# An antibody Fv against a DUF2241 domain: reading the interface

The surface covered by this antibody Fv centered on a loop of the target, a DUF2241 domain-containing protein from saccharomyceta. The loop mixed hydrophobic and aromatic side chains with an aspartate, and it was flanked by a helix and a strand.

Target sequence: MSSPSKGENSIPILLASMRPTVHPETFVFLTTTQPIENLPLQSLKPEMLFQEDEGLSIITAKDLAESNGFLDYTFPCKKISLSVHSSLEAVGLIAVISSKLASHGISTNVVSGYFHDHIFVPLGKEDAALQVLQDMMKTAESTIQKTTISTT

Starting Fv: VH: QVQLVQSGAEVKKPGSSVKVSCKASGYTFTDYIISWVRQAPGQGLEYLGIIYPKNGITNYNEKFKGRVTITADKSTSTAYMELSSLRSEDTAVYYCARLSFRSDEEYIDMDVWGQGTMVTVSS VL: DVVMTQSPLSLPVTLGQPASISCRSSQSRVFRNGNSFLYWFQQRPGQSPRRLIYEVSNLDSGVPDRFSGSGSGTDFTLKISRVEAEDVGVYYCMQKVDQQRTFGQGTKLEIK

A model of the two together, with the target as the first chain:
């Protein structure tokens, strides 16, 4: 099939199949009032650029920030990518994930990409976050199995 | 004990250059950013720039870009600040200061200061 | 460009009385965790500056607890609850914004 697949809208299916991946790099948040055209984007390789009233918000790898002269950064964090293709119109997926992580004292910063959702969690909390996500997957799998058995 | 020890006072003529040294001890030099700040007689503090000794990357105050050069020598644990095309208004005490960490990966500013280096620019 | 404005520039105080120094930034730069990257330094006569307070309200090690910092947004305050003779000197605020550091003009504290 050559057509692009549509994103999934079912929360239990999304949770059961999300396949979280923790990336090895440490990322940081920084801000600048420099125009985007003045940024060394090829070497900085930002994960996120977002224009706010106060300035341009940037997420990038700590080592790349440093090598490009962005030495004043904050919030060292780890990126967890969710491999599942969620619809941008999907209702509740990020709310459920963020609420569950918050109940375990883990803050999240979400980037909803064209293909996947990504979350950034505090450095040192990535293993705990991964465990919470894996527990959510197992719970969703059990819910799906119970529903399948009931309709059989 | 963390220390920053600066080179001695200098008297310079207008149009010349000055290079002030800042020798660090008591910590891993390459892990901490060094900043430079000056203070003209009877005046306030003015930021000049920073260097990350690990990779030599600098950031300068725009006001001084083109006249200030900050370098670091890892082998001697020494940072340097050179100011060129000196004018009488460059007469000041020049300080180096270290940034410290709030966490392993976040810097906070200027926890340890050098003793200062008086640079006098006069004909 | 950030401008840091201190008030007053000269502060004569009677020993044992409180002192209050205001610092205003021309721009608000508050990260979502509340960090404003605002610092206070003390420079005693003939000495190098000394960091007193980092990130608005955190007292450095060895700084007496009669010093306190507060504020948010663009308005920040350094307070000394009871001024002592050793407190004579010039006080500077500084804010870190956009990879730059900007000091206020300084407030000279004197015993009257």
């Amino acid at each position: 099939m050559s057509s692009p697949s549509k994103g999934e809208n079912s929360i239990p299916i999304l949770l059961a199949s999300m396949r979280p991946t923790v990336h090895p790099e440490t990322f940081v948040f920084l801000t600048t009032t420099q125009p985007i055209e003045n940024l060394p984007l090829q070497s900085l390789k930002p994960e996120m650029l977002f224009q706010e009233d106060e300035g341009l918000s940037i997420i990038t790898a700590k080592d790349l920030a440093e090598s490009n002269g962005f030495l004043d950064y904050t919030f060292p964090c780890k990126k967890i990518s969710l491999s599942v293709h969620s619809s941008l119109e999907a209702v509740g997926l990020i709310a459920v994930i963020s609420s569950k992580l918050a109940s375990h004292g883990i803050s999240t910063n979400v980037v909803s990409g064209y293909f996947h959702d990504h979350i950034f969690v505090p450095l040192g909390k990535e293993d705990a976050a991964l465990q919470v996500l894996q527990d959510m997957m197992k719970t969703a799998e059990s819910t799906i199995q119970k529903t399948t058995i009931s309709t059989t | 004990q963390v220390q920053l020890v600066q080179s001695g006072a200098e008297v310079k003529k207008p149009g010349s250059s000055v290079k002030v040294s800042c020798k660090a001890s008591g910590y891993t030099f390459t892990d901490y950013i060094i900043s430079w700040v000056r203070q003209a007689p009877g005046q306030g503090l003015e930021y000049l720039g920073i260097i990350y000794p690990k990779n030599g990357i600098t950031n300068y105050n725009e006001k001084f870009k083109g006249r200030v050069t900050i370098t670091a020598d890892k082998s001697t644990s020494t940072a340097y600040m050179e100011l060129s095309s000196l004018r009488s208004e460059d007469t000041a005490v020049y300080y180096c200061a270290r940034l410290s960490f709030r966490s392993d990966e976040e810097y906070i500013d200027m926890d340890v200061w050098g003793q200062g280096t008086m640079v006098t620019v006069s004909s | 460009d950030v401008v840091m404005t201190q008030s007053p520039l000269s502060l004569p105080v009677t020993l044992g009385q409180p002192a209050s120094i205001s610092c205003r930034s021309s721009q608000s730069r508050v990260f979502r965790n509340g960090n404003s990257f605002l610092y206070w330094f003390q420079q005693r006569p003939g000495q190098s500056p000394r960091r007193l307070i980092y990130e608005v309200s955190n007292l450095d090690s060895g700084v007496p607890d009669r010093f306190s910092g507060s504020g948010s947004g663009t308005d920040f305050t350094l307070k000394i609850s009871r001024v002592e003779a050793e407190d004579v000197g010039v006080y500077y605020c500084m804010q870190k914004v956009d990879q730059q550091r900007t000091f206020g003009q300084g407030t000279k504290l004197e015993i009257k």

All structures and binding outcomes described here came from a structure prediction model, not from measurement. Binder residues carry the prefix H: for the heavy chain or L: for the light chain, and residues without a prefix belong to the target. Numbering is sequential along each chain and follows no antibody scheme. Each mutant was compared with the baseline, the best design up to that point.

## Around the loop from Phe70 to Thr74

The swap L:N35K, in CDR-L1, left predicted binding about the same. L:Asn35 had no stable partner, whereas the longer lysine hydrogen-bonded to Thr74. Elsewhere, H:Glu105 stopped packing against Lys62. The new hydrogen bond brought no net advantage, and the starting design remained the baseline.

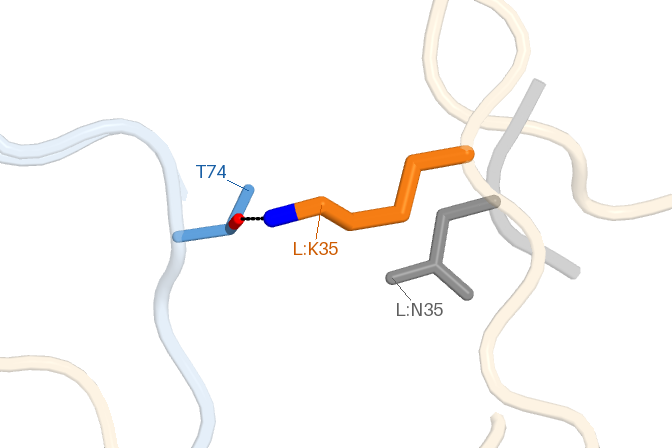
L:N35K beside Thr74, with the old side chain in gray, the new one in orange and the target in blue. Here and below, any dashes link polar atoms that lie close in one sampled model; the text follows the consensus of the predictions, so the two can differ.

Combining H:I50L in CDR-H2 with H:R102Y in CDR-H3 gave a predicted loss. H:Ile50 had rested against Leu71, while H:Arg102 had made no lasting contact. The mutant could not be placed reliably on the target, so its contacts offered no explanation. Leucine branches differently from isoleucine and may have fitted less well, but either swap could have been responsible.

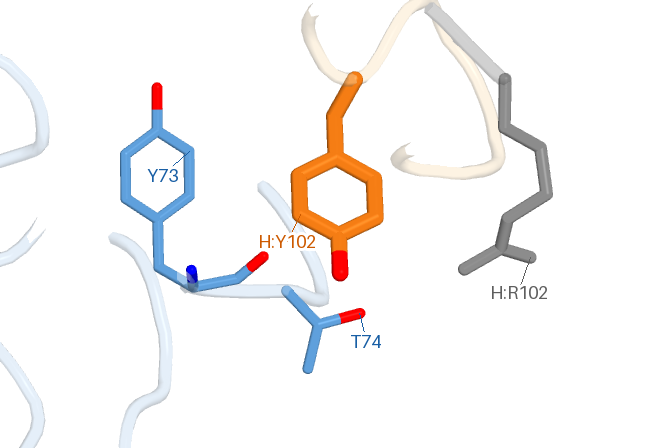
H:R102Y near Tyr73 and Thr74, with the mutant laid onto the baseline's pose.

The CDR-L3 pair L:K96N and L:Q99H was strongly disfavored by the calculation. L:Lys96 had formed a salt bridge with Asp72, and L:Gln99 had hydrogen-bonded to the backbone of Leu71 and Asp72 while lying against Phe70. No trustworthy pose emerged for the mutant. Removing a positive charge and a backbone-binding amide together probably undermined the hold on this loop.

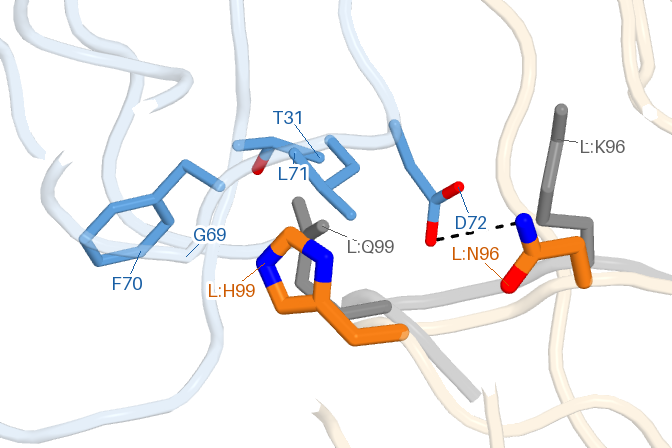
L:Q99H and L:K96N with Thr31 and the stretch from Gly69 to Asp72.

A mutant carrying H:T58A in CDR-H2 and H:Y107N in CDR-H3 was predicted to bind more tightly. Neither H:Thr58 nor its replacement engaged the target consistently. H:Tyr107 had only grazed Leu71 and Tyr73, but the compact asparagine hydrogen-bonded to the Leu71 backbone. That bond may have helped, although the swaps were not tested separately and it did not persist in every later model. Both entered the baseline.

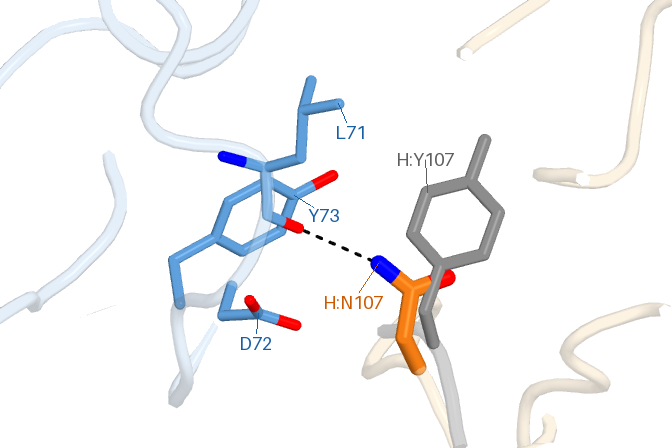
H:Y107N next to Leu71, Asp72 and Tyr73.

## Gly69 and the strand at Thr31

Together, H:N59L in CDR-H2 and L:F31T in CDR-L1 produced a large predicted loss. H:Asn59 had hydrogen-bonded to the Gly69 backbone, which a leucine side chain cannot do, and its replacement merely brushed that residue. L:Phe31 touched Thr31 only lightly in this baseline, and threonine found no regular partner. L:Asp98 also lost its packing against Thr32. Both the missing amide and the missing ring could have contributed.

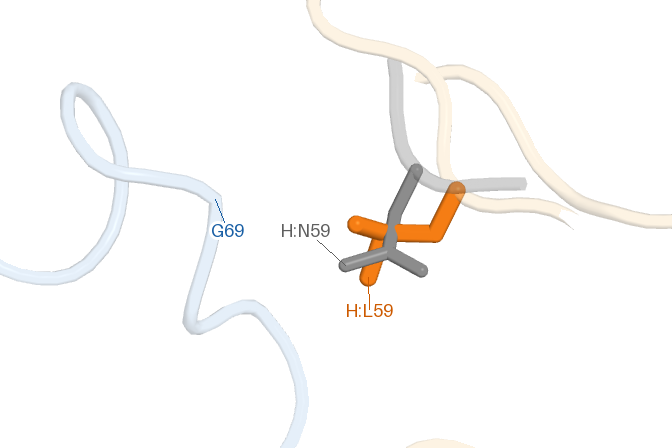
H:N59L beside Gly69.

On its own, the CDR-L3 swap L:D98A was predicted to improve binding. The aspartate had packed against and hydrogen-bonded to Thr32 and Thr33, whereas alanine simply nestled against Thr31 and Thr32. Other contacts appeared: L:Gln99 bonded to the Thr31 backbone, H:Asn55 bonded to the Glu66 backbone, and L:Arg29 leaned on Glu54. Partly burying a carboxylate costs favorable interactions with water, so a neutral side chain may have settled more easily here, even without the hydrogen bonds. The alanine was carried forward.

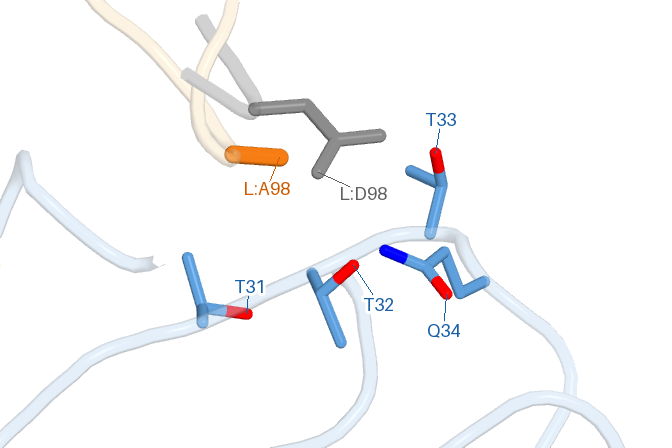
L:D98A with Thr31, Thr32, Thr33 and Gln34.

## The helix from Lys62 to Ser67

The calculation favored H:I33K in CDR-H1 combined with H:E105G in CDR-H3. H:Ile33 had packed against Leu71. Lysine preserved that contact and added a salt bridge to Glu66 and a hydrogen bond to Tyr73, as suits a hydrocarbon stem with a charged tip. Meanwhile, H:Glu105 had paired with Lys62 and lain against Pro76 and Leu123, but glycine only skimmed Lys62, Tyr73 and Pro76. Whether the glycine helped or was merely tolerated remained unknown. Both swaps joined the baseline.

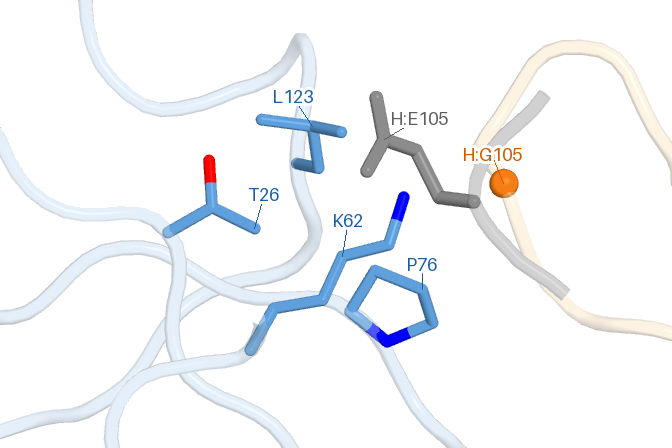
H:E105G with Thr26, Lys62, Pro76 and Leu123.

With H:I51T and H:I57W, both in CDR-H2, the Fv was predicted to bind much more weakly. H:Ile51 and its replacement each made only glancing contact with Leu71. H:Ile57 had sat against Ser67, and tryptophan spread across Ser67, Asn68 and Gly69, bonding to the Ser67 backbone. However, H:Glu106 lost its hydrogen bond to the Phe75 backbone and its packing against Pro76. The bulky ring or the threonine may have shifted the binder, so that local gains came at a cost elsewhere.

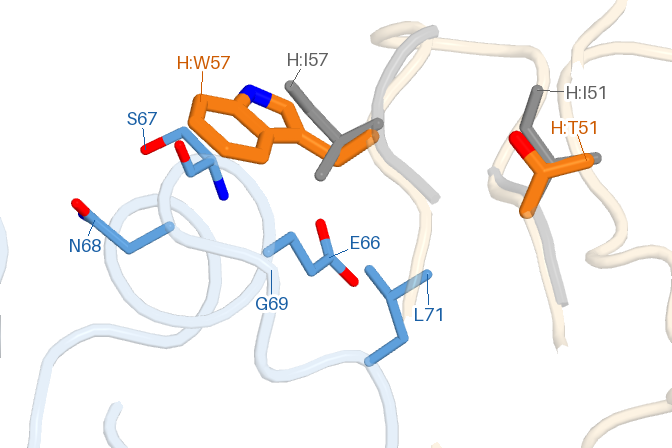
H:I57W and H:I51T with Glu66, Ser67, Asn68, Gly69 and Leu71.

## The loop backbone and the patch around Thr74

Pairing H:N59Q in CDR-H2 with L:F37R in CDR-L1 was predicted to impair binding. The longer glutamine exchanged the bond to the Gly69 backbone for bonds to Asp72 and the Leu71 backbone. L:Phe37 had pressed against Thr74, while arginine scarcely reached Tyr73 and Thr74. L:Lys96 recovered its salt bridge to Asp72, which this baseline lacked, but H:Lys33 lost its bond to Tyr73 and H:Glu106 again let go of Phe75 and Pro76. The new polar contacts apparently did not make up for those given away.

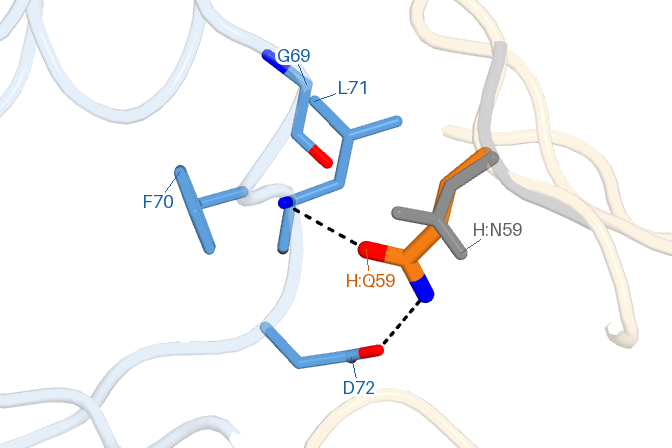
H:N59Q with Gly69, Phe70, Leu71 and Asp72.

The mutant with H:K33Y in CDR-H1 and L:Q99N in CDR-L3 was inferior by the score. Tyrosine kept the Leu71 packing and the Tyr73 hydrogen bond and added a bond to the Leu71 backbone, but it could not form the salt bridge to Glu66. Asparagine, a methylene shorter than L:Gln99, retained only the bond to the Asp72 backbone. Its links to the Thr31 and Leu71 backbones were gone, as was the packing against Phe70 and Asp72. Lost charge and shorter reach were both plausible causes.

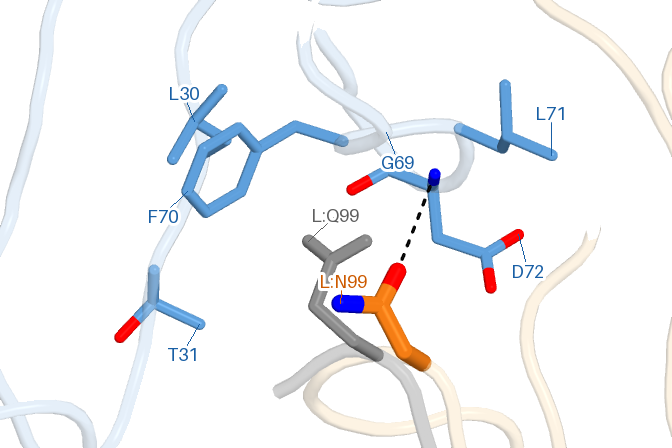
L:Q99N with Leu30, Thr31 and the stretch from Gly69 to Asp72.

Introducing L:F31H in CDR-L1 and L:K96R in CDR-L3 made little difference to predicted binding. L:Phe31 had by now settled against Phe29, Thr74 and Phe75, whereas histidine touched only Thr74 and hydrogen-bonded to it. Arginine added a salt bridge to the packing that L:Lys96 had made with Asp72. Elsewhere, H:Asn107 gained bonds to Asp72 and the Leu71 backbone, H:Lys33 lost its polar links to Glu66 and Tyr73, and H:Glu106 lost its bond to Thr74. These changes seemed to cancel, and neither swap was kept.

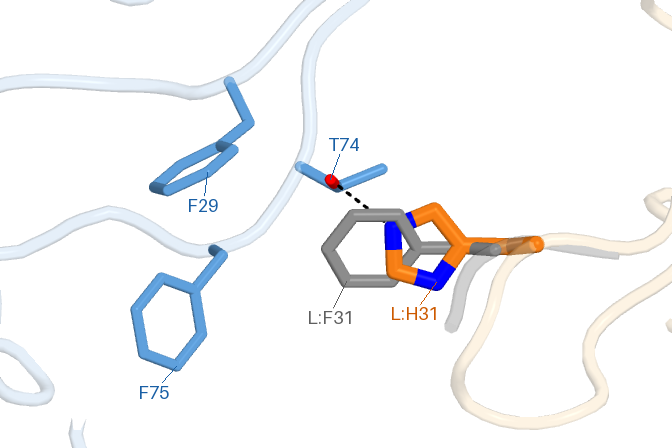
L:F31H with Phe29, Thr74 and Phe75.

## The side chains of Leu71 and Asp72

The single CDR-H2 swap H:I50D brought a large predicted loss. Isoleucine had supplied a hydrophobic partner for Leu71, and with aspartate there the model found no dependable arrangement of the complex. The likely reason was that a carboxylate facing leucine gives up nonpolar packing and sheds water without gaining a partner. Repulsion from nearby Asp72 may have added to the cost.

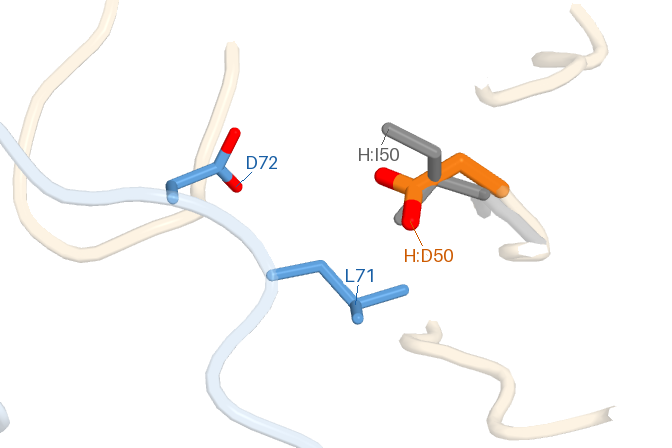
H:I50D near Leu71 and Asp72, with the mutant laid onto the baseline's pose.

L:F31M in CDR-L1, together with L:R101N in CDR-L3, was disfavored by the calculation. Methionine kept the ring's contact with Thr74 but not those with Phe29 and Phe75. L:Arg101 had formed a salt bridge with Asp72, while asparagine held on to nothing consistently. L:Lys96 gained a salt bridge to Asp72 and L:Arg32 a hydrogen bond to Asn109, but H:Glu106 lost its bond to the Phe75 backbone. The L:His31 mutant had shed the same aromatic contacts without a net penalty, which cast some suspicion on the missing arginine without isolating it.

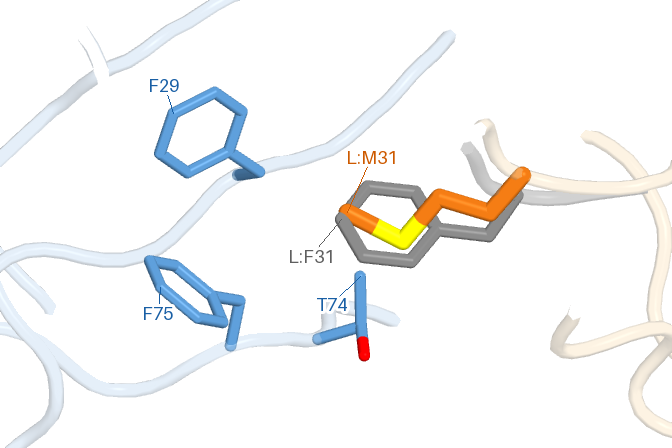
L:F31M with Phe29, Thr74 and Phe75.

An Fv bearing H:K33H in CDR-H1 and L:K96R in CDR-L3 was predicted to bind more weakly. Histidine still lay against Leu71 but lacked the lysine's links to Glu66 and Tyr73. Arginine again added a salt bridge to Asp72, L:Asn33 came to rest on Phe75, and H:Asp109 no longer sat close to the like-charged Asp72. Since L:K96R had also appeared in a mutant with no net change, the histidine was the likelier cause, though neither swap was tested alone.

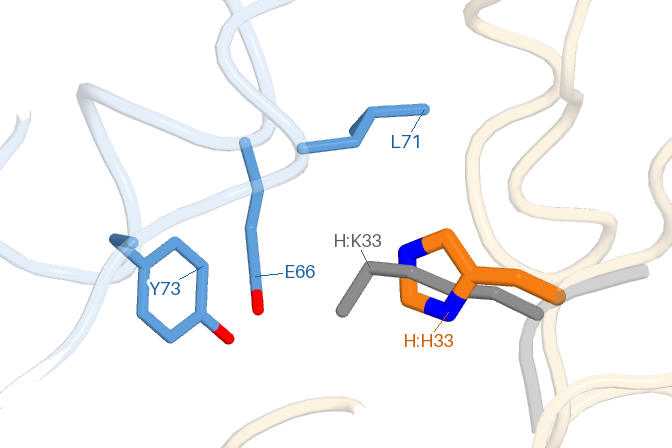
H:K33H with Glu66, Leu71 and Tyr73.

## CDR-L3 between the strand and the loop

L:Q99F, alone in CDR-L3, was predicted to impair binding. Phenylalanine maintained the packing against Phe70 but gave up the packing against Asp72 and the glutamine's hydrogen bonds to the backbone of Thr31, Leu71 and Asp72. This suggested that the site needed a polar group able to reach the backbone, for which an aromatic contact was no substitute.

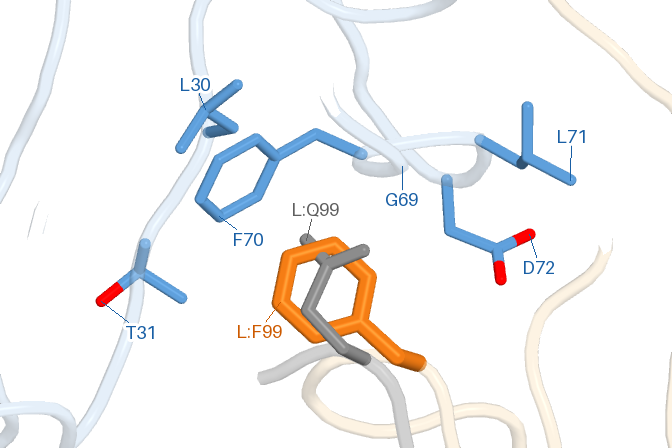
L:Q99F with Leu30, Thr31 and the stretch from Gly69 to Asp72.

The combination of H:N107H in CDR-H3 and L:A98H in CDR-L3 came out about level with the baseline in the calculation. H:Asn107 had only brushed Leu71 and Tyr73 here, and histidine packed against Tyr73. L:Ala98 had touched Thr31, whereas its replacement covered Thr31, Thr32 and Thr33 and bonded to the Glu54 backbone. H:Lys33 gained a bond to the Leu71 backbone, and H:Glu106 slipped off Pro76. The broader contact yielded no predicted gain, and the baseline stayed as it was.

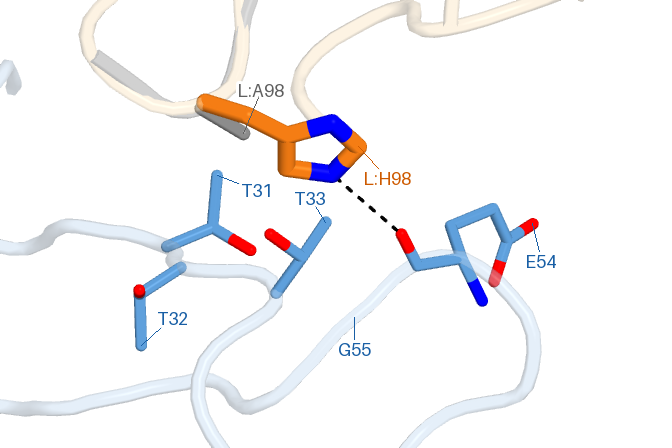
L:A98H with Thr31, Thr32, Thr33, Glu54 and Gly55.

## The interface as a whole

The best design overall carried H:I33K, H:T58A, H:E105G, H:Y107N and L:D98A. It was far superior to the starting Fv by the score, and its interface was predicted with moderate confidence.

Best design: VH: QVQLVQSGAEVKKPGSSVKVSCKASGYTFTDYKISWVRQAPGQGLEYLGIIYPKNGIANYNEKFKGRVTITADKSTSTAYMELSSLRSEDTAVYYCARLSFRSDGENIDMDVWGQGTMVTVSS VL: DVVMTQSPLSLPVTLGQPASISCRSSQSRVFRNGNSFLYWFQQRPGQSPRRLIYEVSNLDSGVPDRFSGSGSGTDFTLKISRVEAEDVGVYYCMQKVAQQRTFGQGTKLEIK

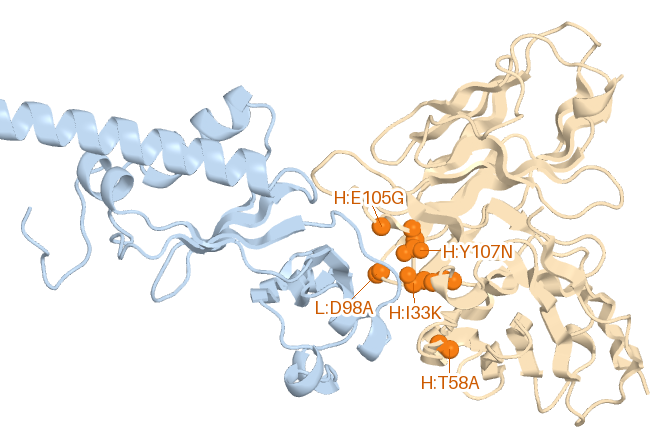
The whole final complex, with the target in pale blue, the binder in pale orange and the side chains that differ from the start as orange spheres.

The predictions favored a binder that matched the target's central loop residue by residue. Leu71 was covered by nonpolar surface from H:Ile50, H:Tyr52 and H:Lys33, whose charged tip also reached Glu66 and Tyr73. Asp72 was met by the positive side chains of L:Arg101 and L:Lys96. Exposed backbone was paired with amides of suitable length, most clearly L:Gln99 and more tentatively H:Asn59. Around Thr74, the favored design offered the rings of L:Phe31 and L:Phe37 along with H:Glu106, whose bond to the Phe75 backbone vanished in several disfavored mutants. Beside Thr31, the neutral L:Ala98 was preferred to aspartate, and histidine appeared to be tolerated.

The clearest things to avoid, each supported by a single swap, were aspartate in place of H:Ile50 or L:Ala98 and a nonpolar ring in place of L:Gln99. The paired swaps argued less firmly against replacing H:Lys33 with a ring, enlarging H:Ile57 or removing the charge of L:Arg101. Throughout, the predictions favored side chains whose chemistry and reach suited their neighbors over those that simply touched more of the target.